Researcher: The target is a type II toxin-antitoxin system YafO family toxin from Glaesserella parasuis.

Target sequence: MVEIYLSPFVIMTDGLAKLINDLMLLEQSMGHFRPDTIGNWGAFEENPRAMLALVKKVHVAVSNEDFERWKKKTGQNRKSDNYLIYTKHELEENTFLILDFITPDAHQKIKSKLSDIVLFAEIFQNCHSAKIAEHFRRFEEIK

Starting minibinder sequence: SFPDWVEETYKINKNNPQYIKDLKEYYKLIEKMIEDFDEATSPRLSKMLKALKRVLKKLEEEEKA

This is the structural model for those sequences.
């Protein structure tokens, strides 16, 4: 059972909810199963705070053009300008925070957002157990 | 920044009930963060709260116009 929380940057849509579920398939399989919507996985290696807060991103396919470009590519070669940004709690098992979904132009737009994204990740990592739900909205799975 | 992001998304989402609902929930959650976390993070969280309050006030006024 995974527990998934949302940062204040997240405005939910049905499309985002499906991407979050796909991300969990990737994470629960330890990367062995990569849904067709999920491509390049990365960290923010040039940002020490992001690295310490375990902030990660995945490139996602959103548009028909994205999917067409990805047909002849696999795994880490699947790059896009739509980022789903998240962190896995270091100490609480199977607990994740969705930090932001940036589309389109994620490469440019992330520059002005990353510091506050990392702040929420830091707060999340310093929360224990029941305190997480006091500070972050819980994601409800769709059927 | 989060404050800038809130002002930008307001322009796009001011007629979106889900956006309004989500912002109200985030306001309460950030208030709780300010109560529970140290003074080093509180000034940044306070700026976020002020931005949320300003946008929510505008949304309320527009509903009555």
């Amino acid at each position: 059972m995974v527990e998934i929380y949302l940062s204040p940057f997240v405005i939910m849509t049905d499309g985002l909810a499906k991407l979050i579920n796909d991300l969990m398939l990737l994470e629960q399989s330890m990367g062995h199963f990569r849904p067709d919507t999920i491509g390049n996985w990365g960290a923010f290696e040039e940002n020490p705070r992001a690295m310490l807060a375990l902030v990660k991103k995945v490139h996602v396919a959103v548009s028909n053009e994205d999917f067409e470009r990805w047909k002849k590519k696999t795994g880490q070669n699947r790059k896009s300008d739509n980022y789903l940004i998240y962190t896995k709690h270091e100490l609480e098992e199977n607990t994740f925070l969705i930090l932001d979904f940036i589309t389109p132009d994620a490469h440019q737009k992330i520059k002005s957002k990353l510091s506050d994204i990392v702040l929420f990740a830091e707060i999340f990592q310093n929360c224990h157990s029941a305190k997480i739900a006091e500070h972050f909205r819980r994601f409800e799975e769709i059927k | 920044s989060f404050p800038d992001w809130v002002e930008e998304t307001y322009k796009i989402n001011k007629n979106n009930p889900q956006y309004i609902k989500d912002l109200k929930e985030y306001y309460k959650l950030i208030e709780k963060m300010i109560e529970d976390f140290d003074e080093a993070t509180s000034p940044r969280l306070s700026k976020m709260l002020k931005a949320l309050k300003r946008v929510l006030k505008k949304l309320e006024e527009e509903e009555k116009a």

Modeller: Every structure and binding effect here is a computed prediction, presumably a reasonable guess, and none is measured.

Researcher: The first round makes binder edits F2L and M48R. F2 rests on target P8, F9, D116 and F120, and M48 shares the latter two. How does the result compare with the starting baseline?

Modeller: It is predicted to bind far worse. No reliable pose emerges, so the new contacts are unknown. Losing an aromatic ring and putting a charge beside target F120 could each disturb this largely nonpolar patch.

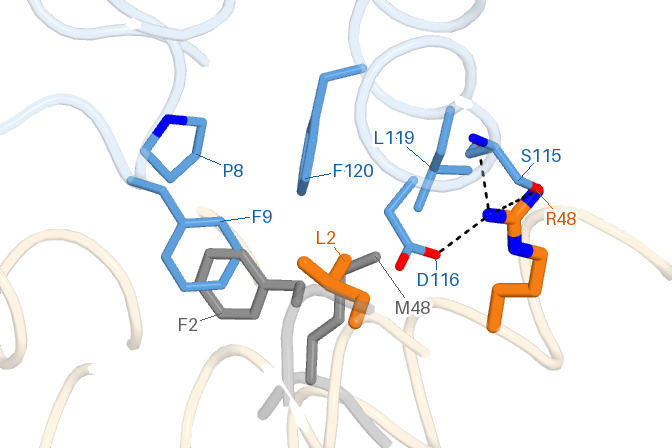
Binder edits F2L and M48R, with old side chains gray, new ones orange, and target residues including P8, F9, D116 and F120 blue. Here and below, any dashes link polar atoms that lie close in one sampled model; the text counts only contacts that most of the models share.

Researcher: Would F2S with E25K change binding? Binder F2 covers that same patch, while E25 forms a salt bridge with target R137.

Modeller: Yes, predicted binding is far weaker, and the binder cannot be placed with confidence. Serine probably leaves the patch uncovered, and lysine may repel target R137.

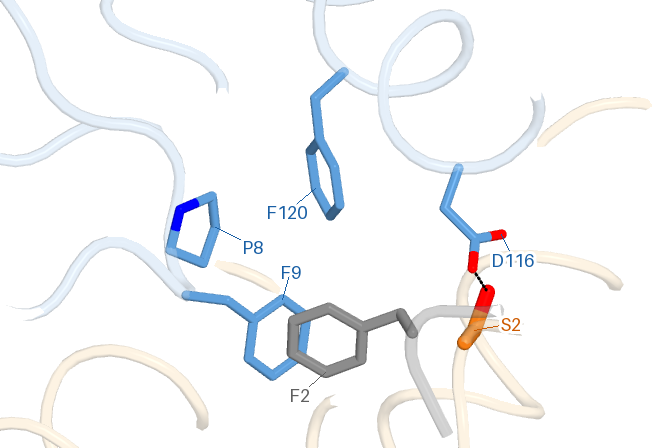
Binder edit F2S beside target P8, F9, D116 and F120.

Researcher: What's the outcome of W5I with I30F? Binder W5, in helix 1, touches target F9, I11 and K113, and I30, in helix 2, touches target P8.

Modeller: A large predicted reduction. Binder I5 loses target I11, while F30 keeps target P8 and adds F120. Isoleucine may cover too little surface, or phenylalanine may crowd its site despite the added contact.

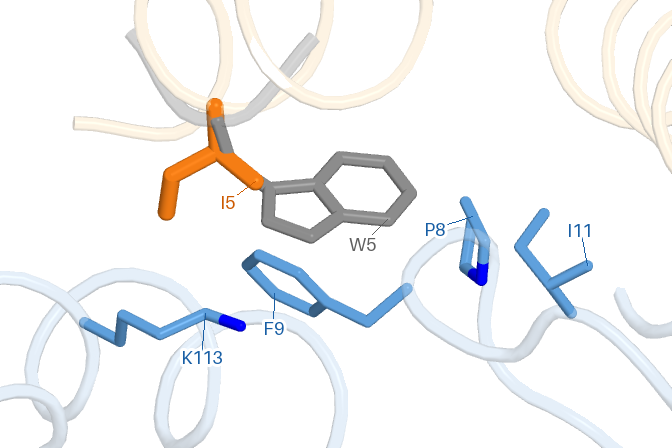
Binder edit W5I beside target P8, F9, I11 and K113.

Researcher: Binder Y26 hydrogen-bonds to target R137 and the backbone of S7 and V10, and also touches P8. Binder E31 has no lasting target contact. Briefly, Y26D with E31K and binding?

Modeller: The pair improves predicted binding and joins the baseline. Binder D26 keeps target P8 and forms a salt bridge with R137, while binder E25 loses its own. Binder W5 now reaches target P8, and binder T9 and N13 reach target I11. A short acid plausibly suits the arginine and lets helix 1 settle closer, though E31K may contribute.

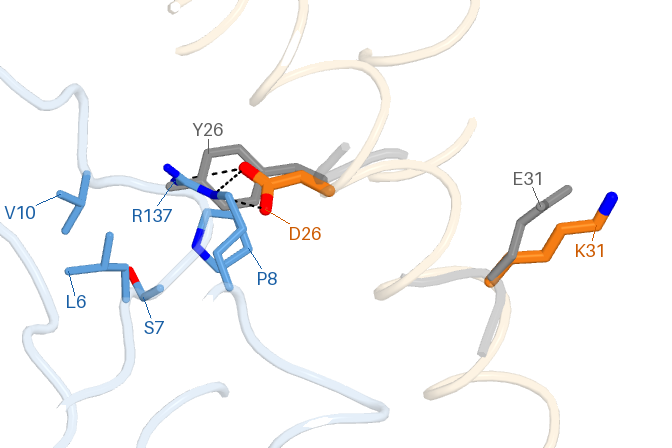
Binder edits Y26D and E31K, with target S7, P8, V10 and R137.

Researcher: Binder S1 makes a backbone-to-backbone hydrogen bond with target S112, and D26 meets target P8 and R137. Following S1N and D26E, how does the binder compare with the baseline?

Modeller: It is expected to bind far worse. The backbone bond and salt bridge survive, but binder positions 22 and 26 stop packing against target R137, and binder N13 loses target I11. Glutamate's extra length may spoil the fit, although these modest changes hardly explain so large a drop.

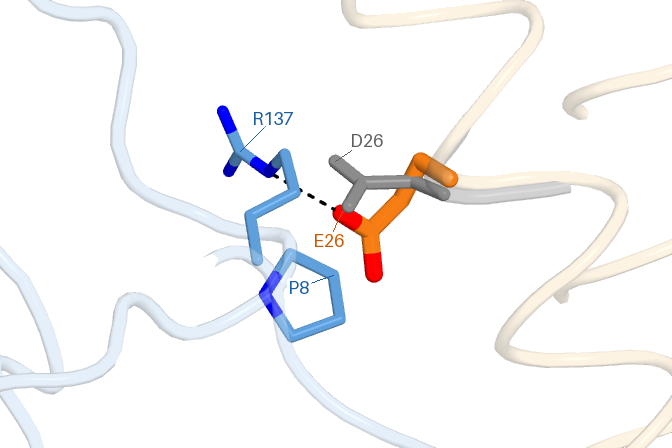
Binder edit D26E beside target P8 and R137.

Researcher: Along helix 2, binder E25 touches target R137, L29 lies along target E134 to R137, and M33 sits among target F120, I123, H135 and F136. Would E25Y, L29K and M33V alter binding?

Modeller: Yes, modelled binding is much weaker. Binder Y25 still touches target R137, but K29 loses it while hydrogen-bonding to the target's A133 backbone. Binder V33 loses target F120 and F136. Valine seems too short for this pocket, though the other edits may share the cost.

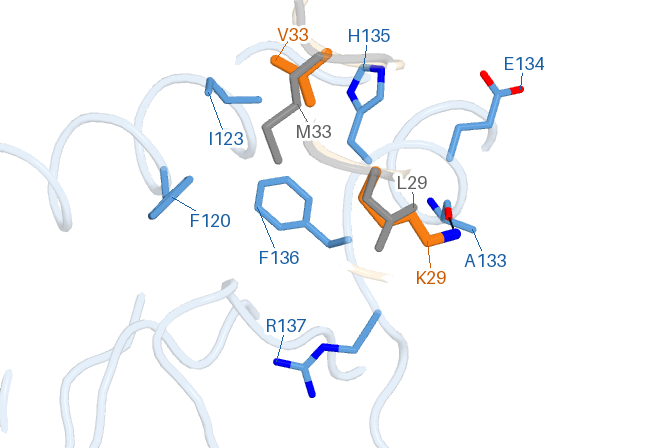
Binder edits L29K and M33V, with target F120, I123 and A133 to R137.

Researcher: What comes of F2M, D26E and L45Q? Binder F2 covers target P8, F9, D116 and F120, D26 pairs with target R137, and L45, in helix 3, touches target L119 and I123.

Modeller: A large reduction in predicted binding, with no trustworthy pose to inspect. Removing the ring, lengthening the acid and making a hydrophobic contact polar could all contribute.

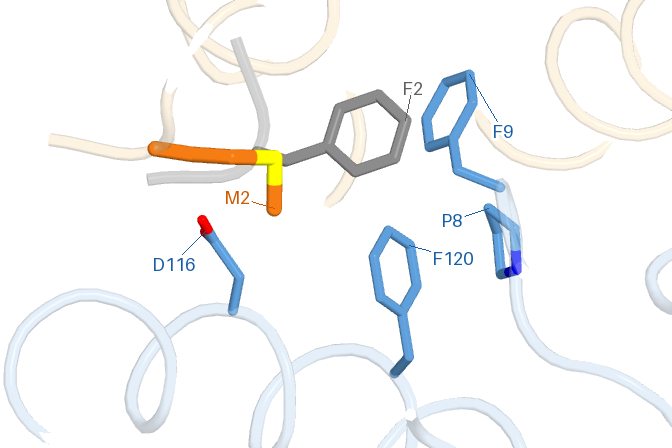
Binder edit F2M beside target P8, F9, D116 and F120.

Researcher: Briefly, F2Y with I34A and binding? Binder F2 has those same contacts, and I34, in helix 2, has no consistent target partner.

Modeller: They improve it in the prediction, and both carry forward. Binder Y2 keeps target P8, F9 and D116, including its backbone hydrogen bond to D116, but leaves F120. Tyrosine probably preserves the useful aromatic packing. The contacts don't explain the gain, which could come from either edit.

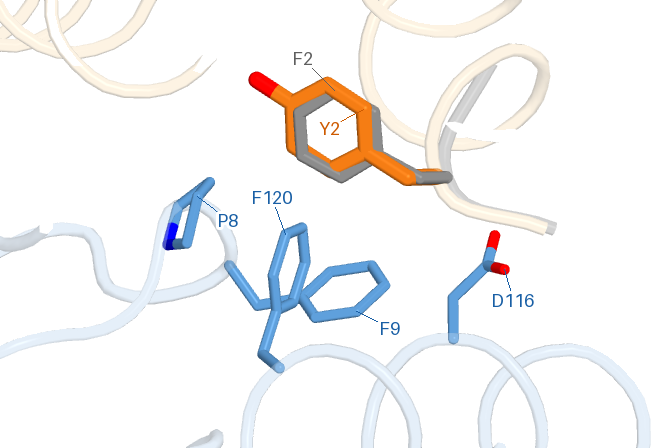
Binder edit F2Y beside target P8, F9, D116 and F120.

Researcher: Binder I30 rests against target P8, while E61, in helix 3, makes no stable target contact. After I30V and E61A, how does binding compare with the baseline?

Modeller: It is predicted to be worse. Binder V30 only grazes target P8, although binder W5 regains that residue. Valine may be too small to fill the space beside the proline, but its effect isn't separated from E61A.

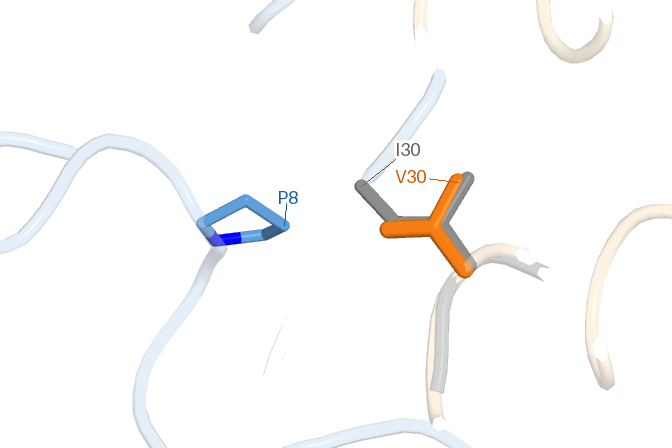
Binder edit I30V beside target P8.

Researcher: Binder D26 pairs with target R137, and D36 forms a salt bridge with target K131 and a hydrogen bond with H135. Would D26I and D36N make a difference?

Modeller: Yes, computed binding is weaker. Both salt bridges and that hydrogen bond disappear. Binder I26 moves to target F9 and I11, and binder Y2 leaves target P8 and picks up D100. The acids may help hold the binder in register.

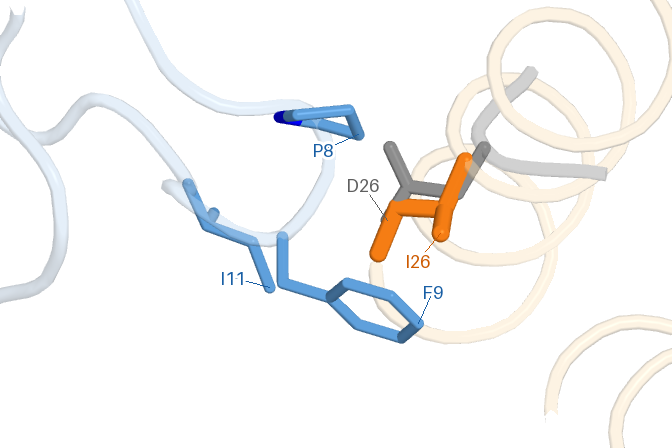
Binder edit D26I with target P8, F9 and I11, the old binder superimposed on the new pose.

Researcher: What's the outcome of N13Q with F37N? Binder N13 touches target I11, and F37, in the loop after helix 2, touches target I123 and C127.

Modeller: No meaningful shift is predicted, so the baseline stays. Binder Q13 keeps target I11, N37 only brushes target I123, and binder K32 gains a salt bridge with target E134. The loop's ring seems dispensable, unless that bridge offsets its loss.

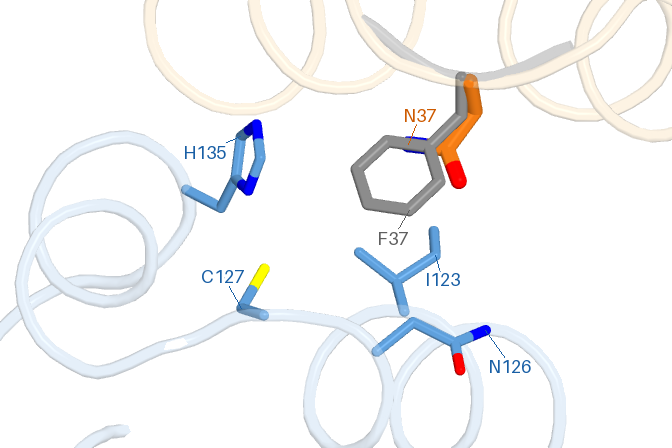
Binder edit F37N beside target I123, N126, C127 and H135.

Researcher: In short, Y19E with M48Y and binding? Binder Y19, in helix 2, leans on target I11, and binder M48, in helix 3, lies against target D116 and F120.

Modeller: They severely impair predicted binding. Binder E19 still touches target I11, and binder Y48 adds target F9 and a hydrogen bond to D116. However, binder Y2 loses target P8 and F9, and binder S1 loses its backbone bond to target S112. The new ring may push the start of helix 1 out of place, and a charge beside target I11 may add to the cost.

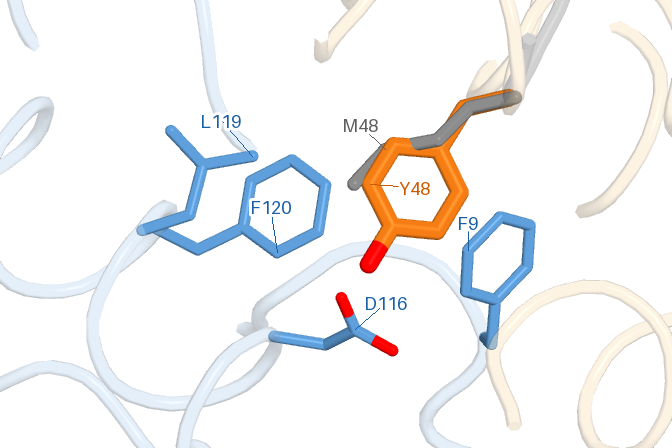
Binder edit M48Y beside target F9, D116, L119 and F120.

Researcher: Binder N13 meets target I11, and M33 nestles among target F120, I123, H135 and F136. Following N13E and M33E, how does the binder compare with the baseline?

Modeller: It is predicted to bind far worse, with no dependable pose. Burying a carboxylate among mostly nonpolar side chains is a likely cost, though the new charge beside target I11 could also matter.

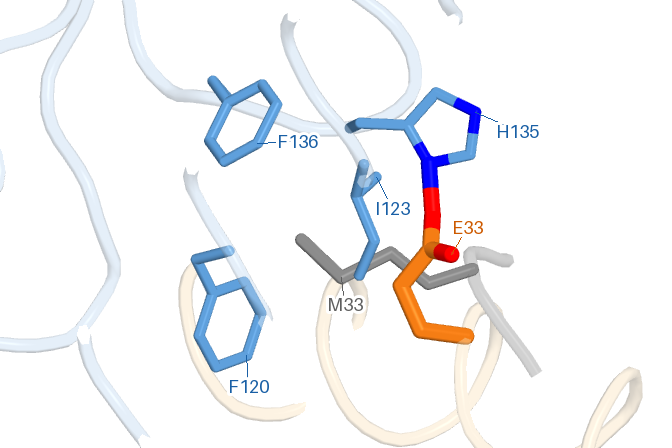
Binder edit M33E beside target F120, I123, H135 and F136.

Researcher: Would F37H with T41N leave the binder binding any differently? Binder F37 touches target I123 and C127, and binder T41, in helix 3, touches target L119.

Modeller: No, predicted binding is essentially the same, and neither edit is kept. Binder H37 holds on to target I123 and trades C127 for H135, while binder N41 stays against target L119. This edge of the interface appears to tolerate polar side chains.

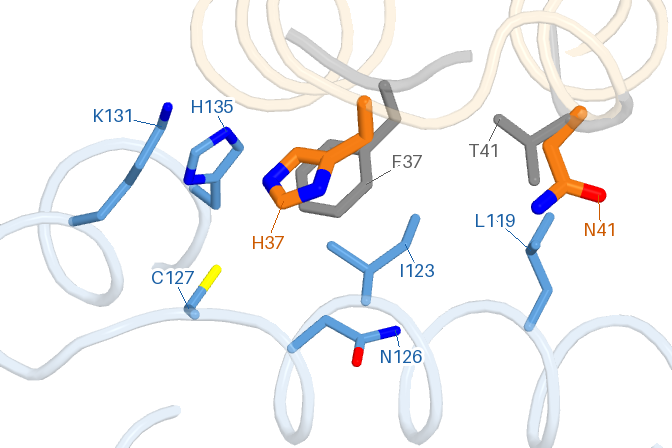
Binder edits F37H and T41N, with target L119, I123, C127 and H135.

Researcher: Binder L29 lies along target E134 to R137, I30 meets target P8, and L45 meets target I123. What's the binding outcome of L29N, I30T and L45E?

Modeller: A large computed reduction. Binder N29 keeps only target H135 and F136, binder T30 has no lasting contact, and binder E45 scarcely reaches target I123. The backbone bond from binder S1 to target S112 also goes. Each edit replaces a hydrophobic side chain with a polar one, so lost packing is the likely cause, though no single edit can be blamed.

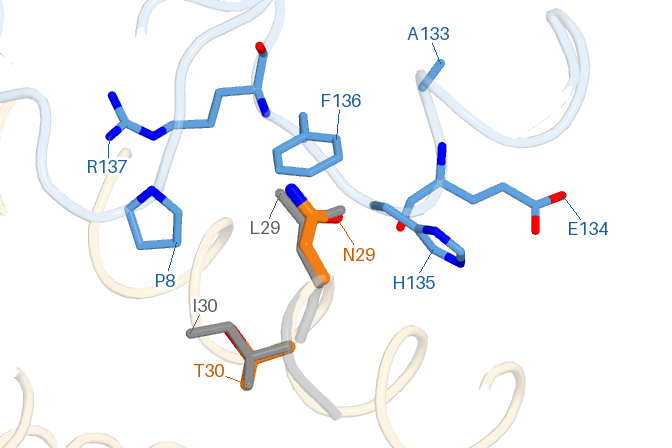
Binder edits L29N and I30T, with target P8 and A133 to R137.

Researcher: Binder F37 touches target I123 and C127, while binder P43 and L49, both in helix 3, have no regular target partners. Briefly, F37N, P43R and L49A and binding?

Modeller: They improve predicted binding, and all three enter the baseline. Binder N37 only skims target I123, and binder R43 and A49 make no lasting target contact. Binder Y2 stops packing against target D116, and binder R44 loses its hydrogen bond to the target's S115 backbone, so the contacts don't account for the gain. Since F37N made little difference alongside N13Q, the helix 3 edits may be responsible, perhaps by changing how that helix sits.

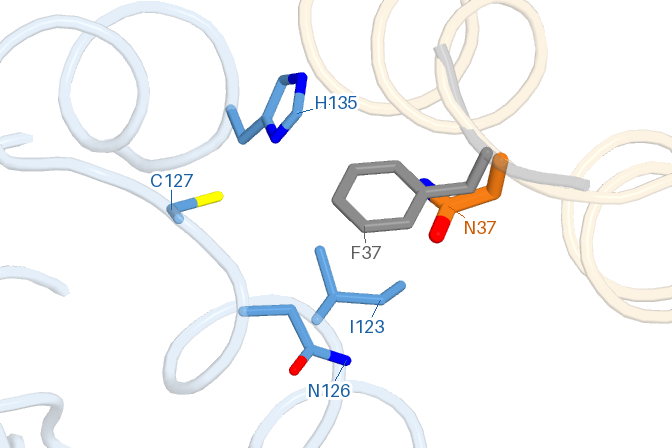
Binder edit F37N with target I123, N126, C127 and H135.

Researcher: Binder D26 meets target P8 and R137, M33 fills the pocket of target F120, I123, H135 and F136, and N37 grazes target I123. After D26E, M33Q and N37S, how does the binder compare with the baseline?

Modeller: It is expected to bind worse. Binder E26 keeps the salt bridge but again stops packing against target R137. Binder Q33 hydrogen-bonds to the target's H135 backbone but loses F120 and F136, and binder S37 has no stable contact. The new bond probably cannot make up for the lost packing.

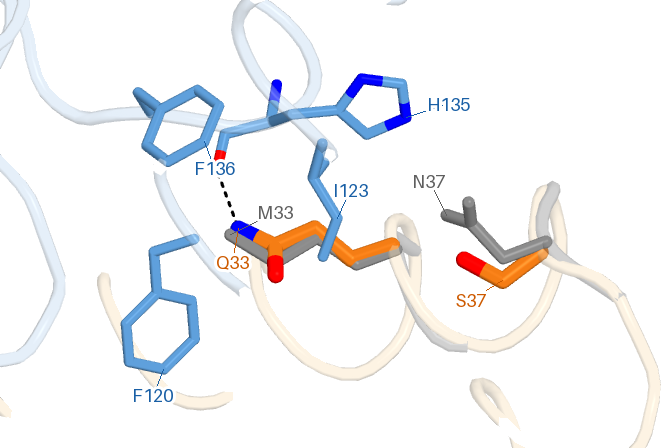
Binder edits M33Q and N37S, with target F120, I123, H135 and F136.

Researcher: Which design is best overall?

Modeller: The one carrying F2Y, Y26D, E31K, I34A, F37N, P43R and L49A. It is predicted to bind far better than the start, and its interface is modelled with confidence.

Final sequence: SYPDWVEETYKINKNNPQYIKDLKEDYKLIKKMAEDNDEATSRRLSKMAKALKRVLKKLEEEEKA

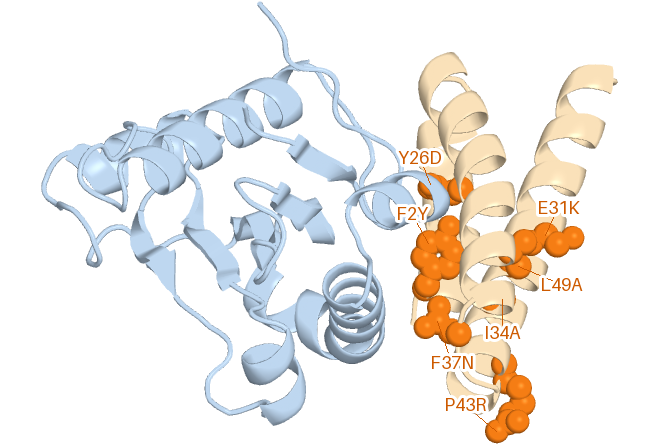
The whole final complex, with the target pale blue, the binder pale orange, and side chains that differ from the start as orange spheres.

Researcher: What does this target want from a binder?

Modeller: Every round combines edits, so the preference at each position is an inference. The predictions favor aromatic rings in helix 1: phenylalanine or tyrosine at binder position 2 against target P8 and F9, and tryptophan at 5 across target F9, I11 and K113.

They also favor hydrophobic side chains of closely matched size. Binder L29 lies along target E134 to R137, binder I30 meets target P8, and binder M33 reaches target F120 and F136. From helix 3, binder L45 covers target I123, and binder M48 covers target D116 and F120. Beside these, aspartates at binder positions 26 and 36 pair with target R137 and K131, respectively.

Designs fare worse in the predictions when they lose those rings, put polar or charged residues at the hydrophobic positions, shrink binder position 30 or 33, or add a ring at 30 or 48. Even glutamate at 26 appears only in designs predicted to be weaker. Binder position 37 is forgiving, and positions away from the target deserve attention, since every predicted improvement includes an edit at one.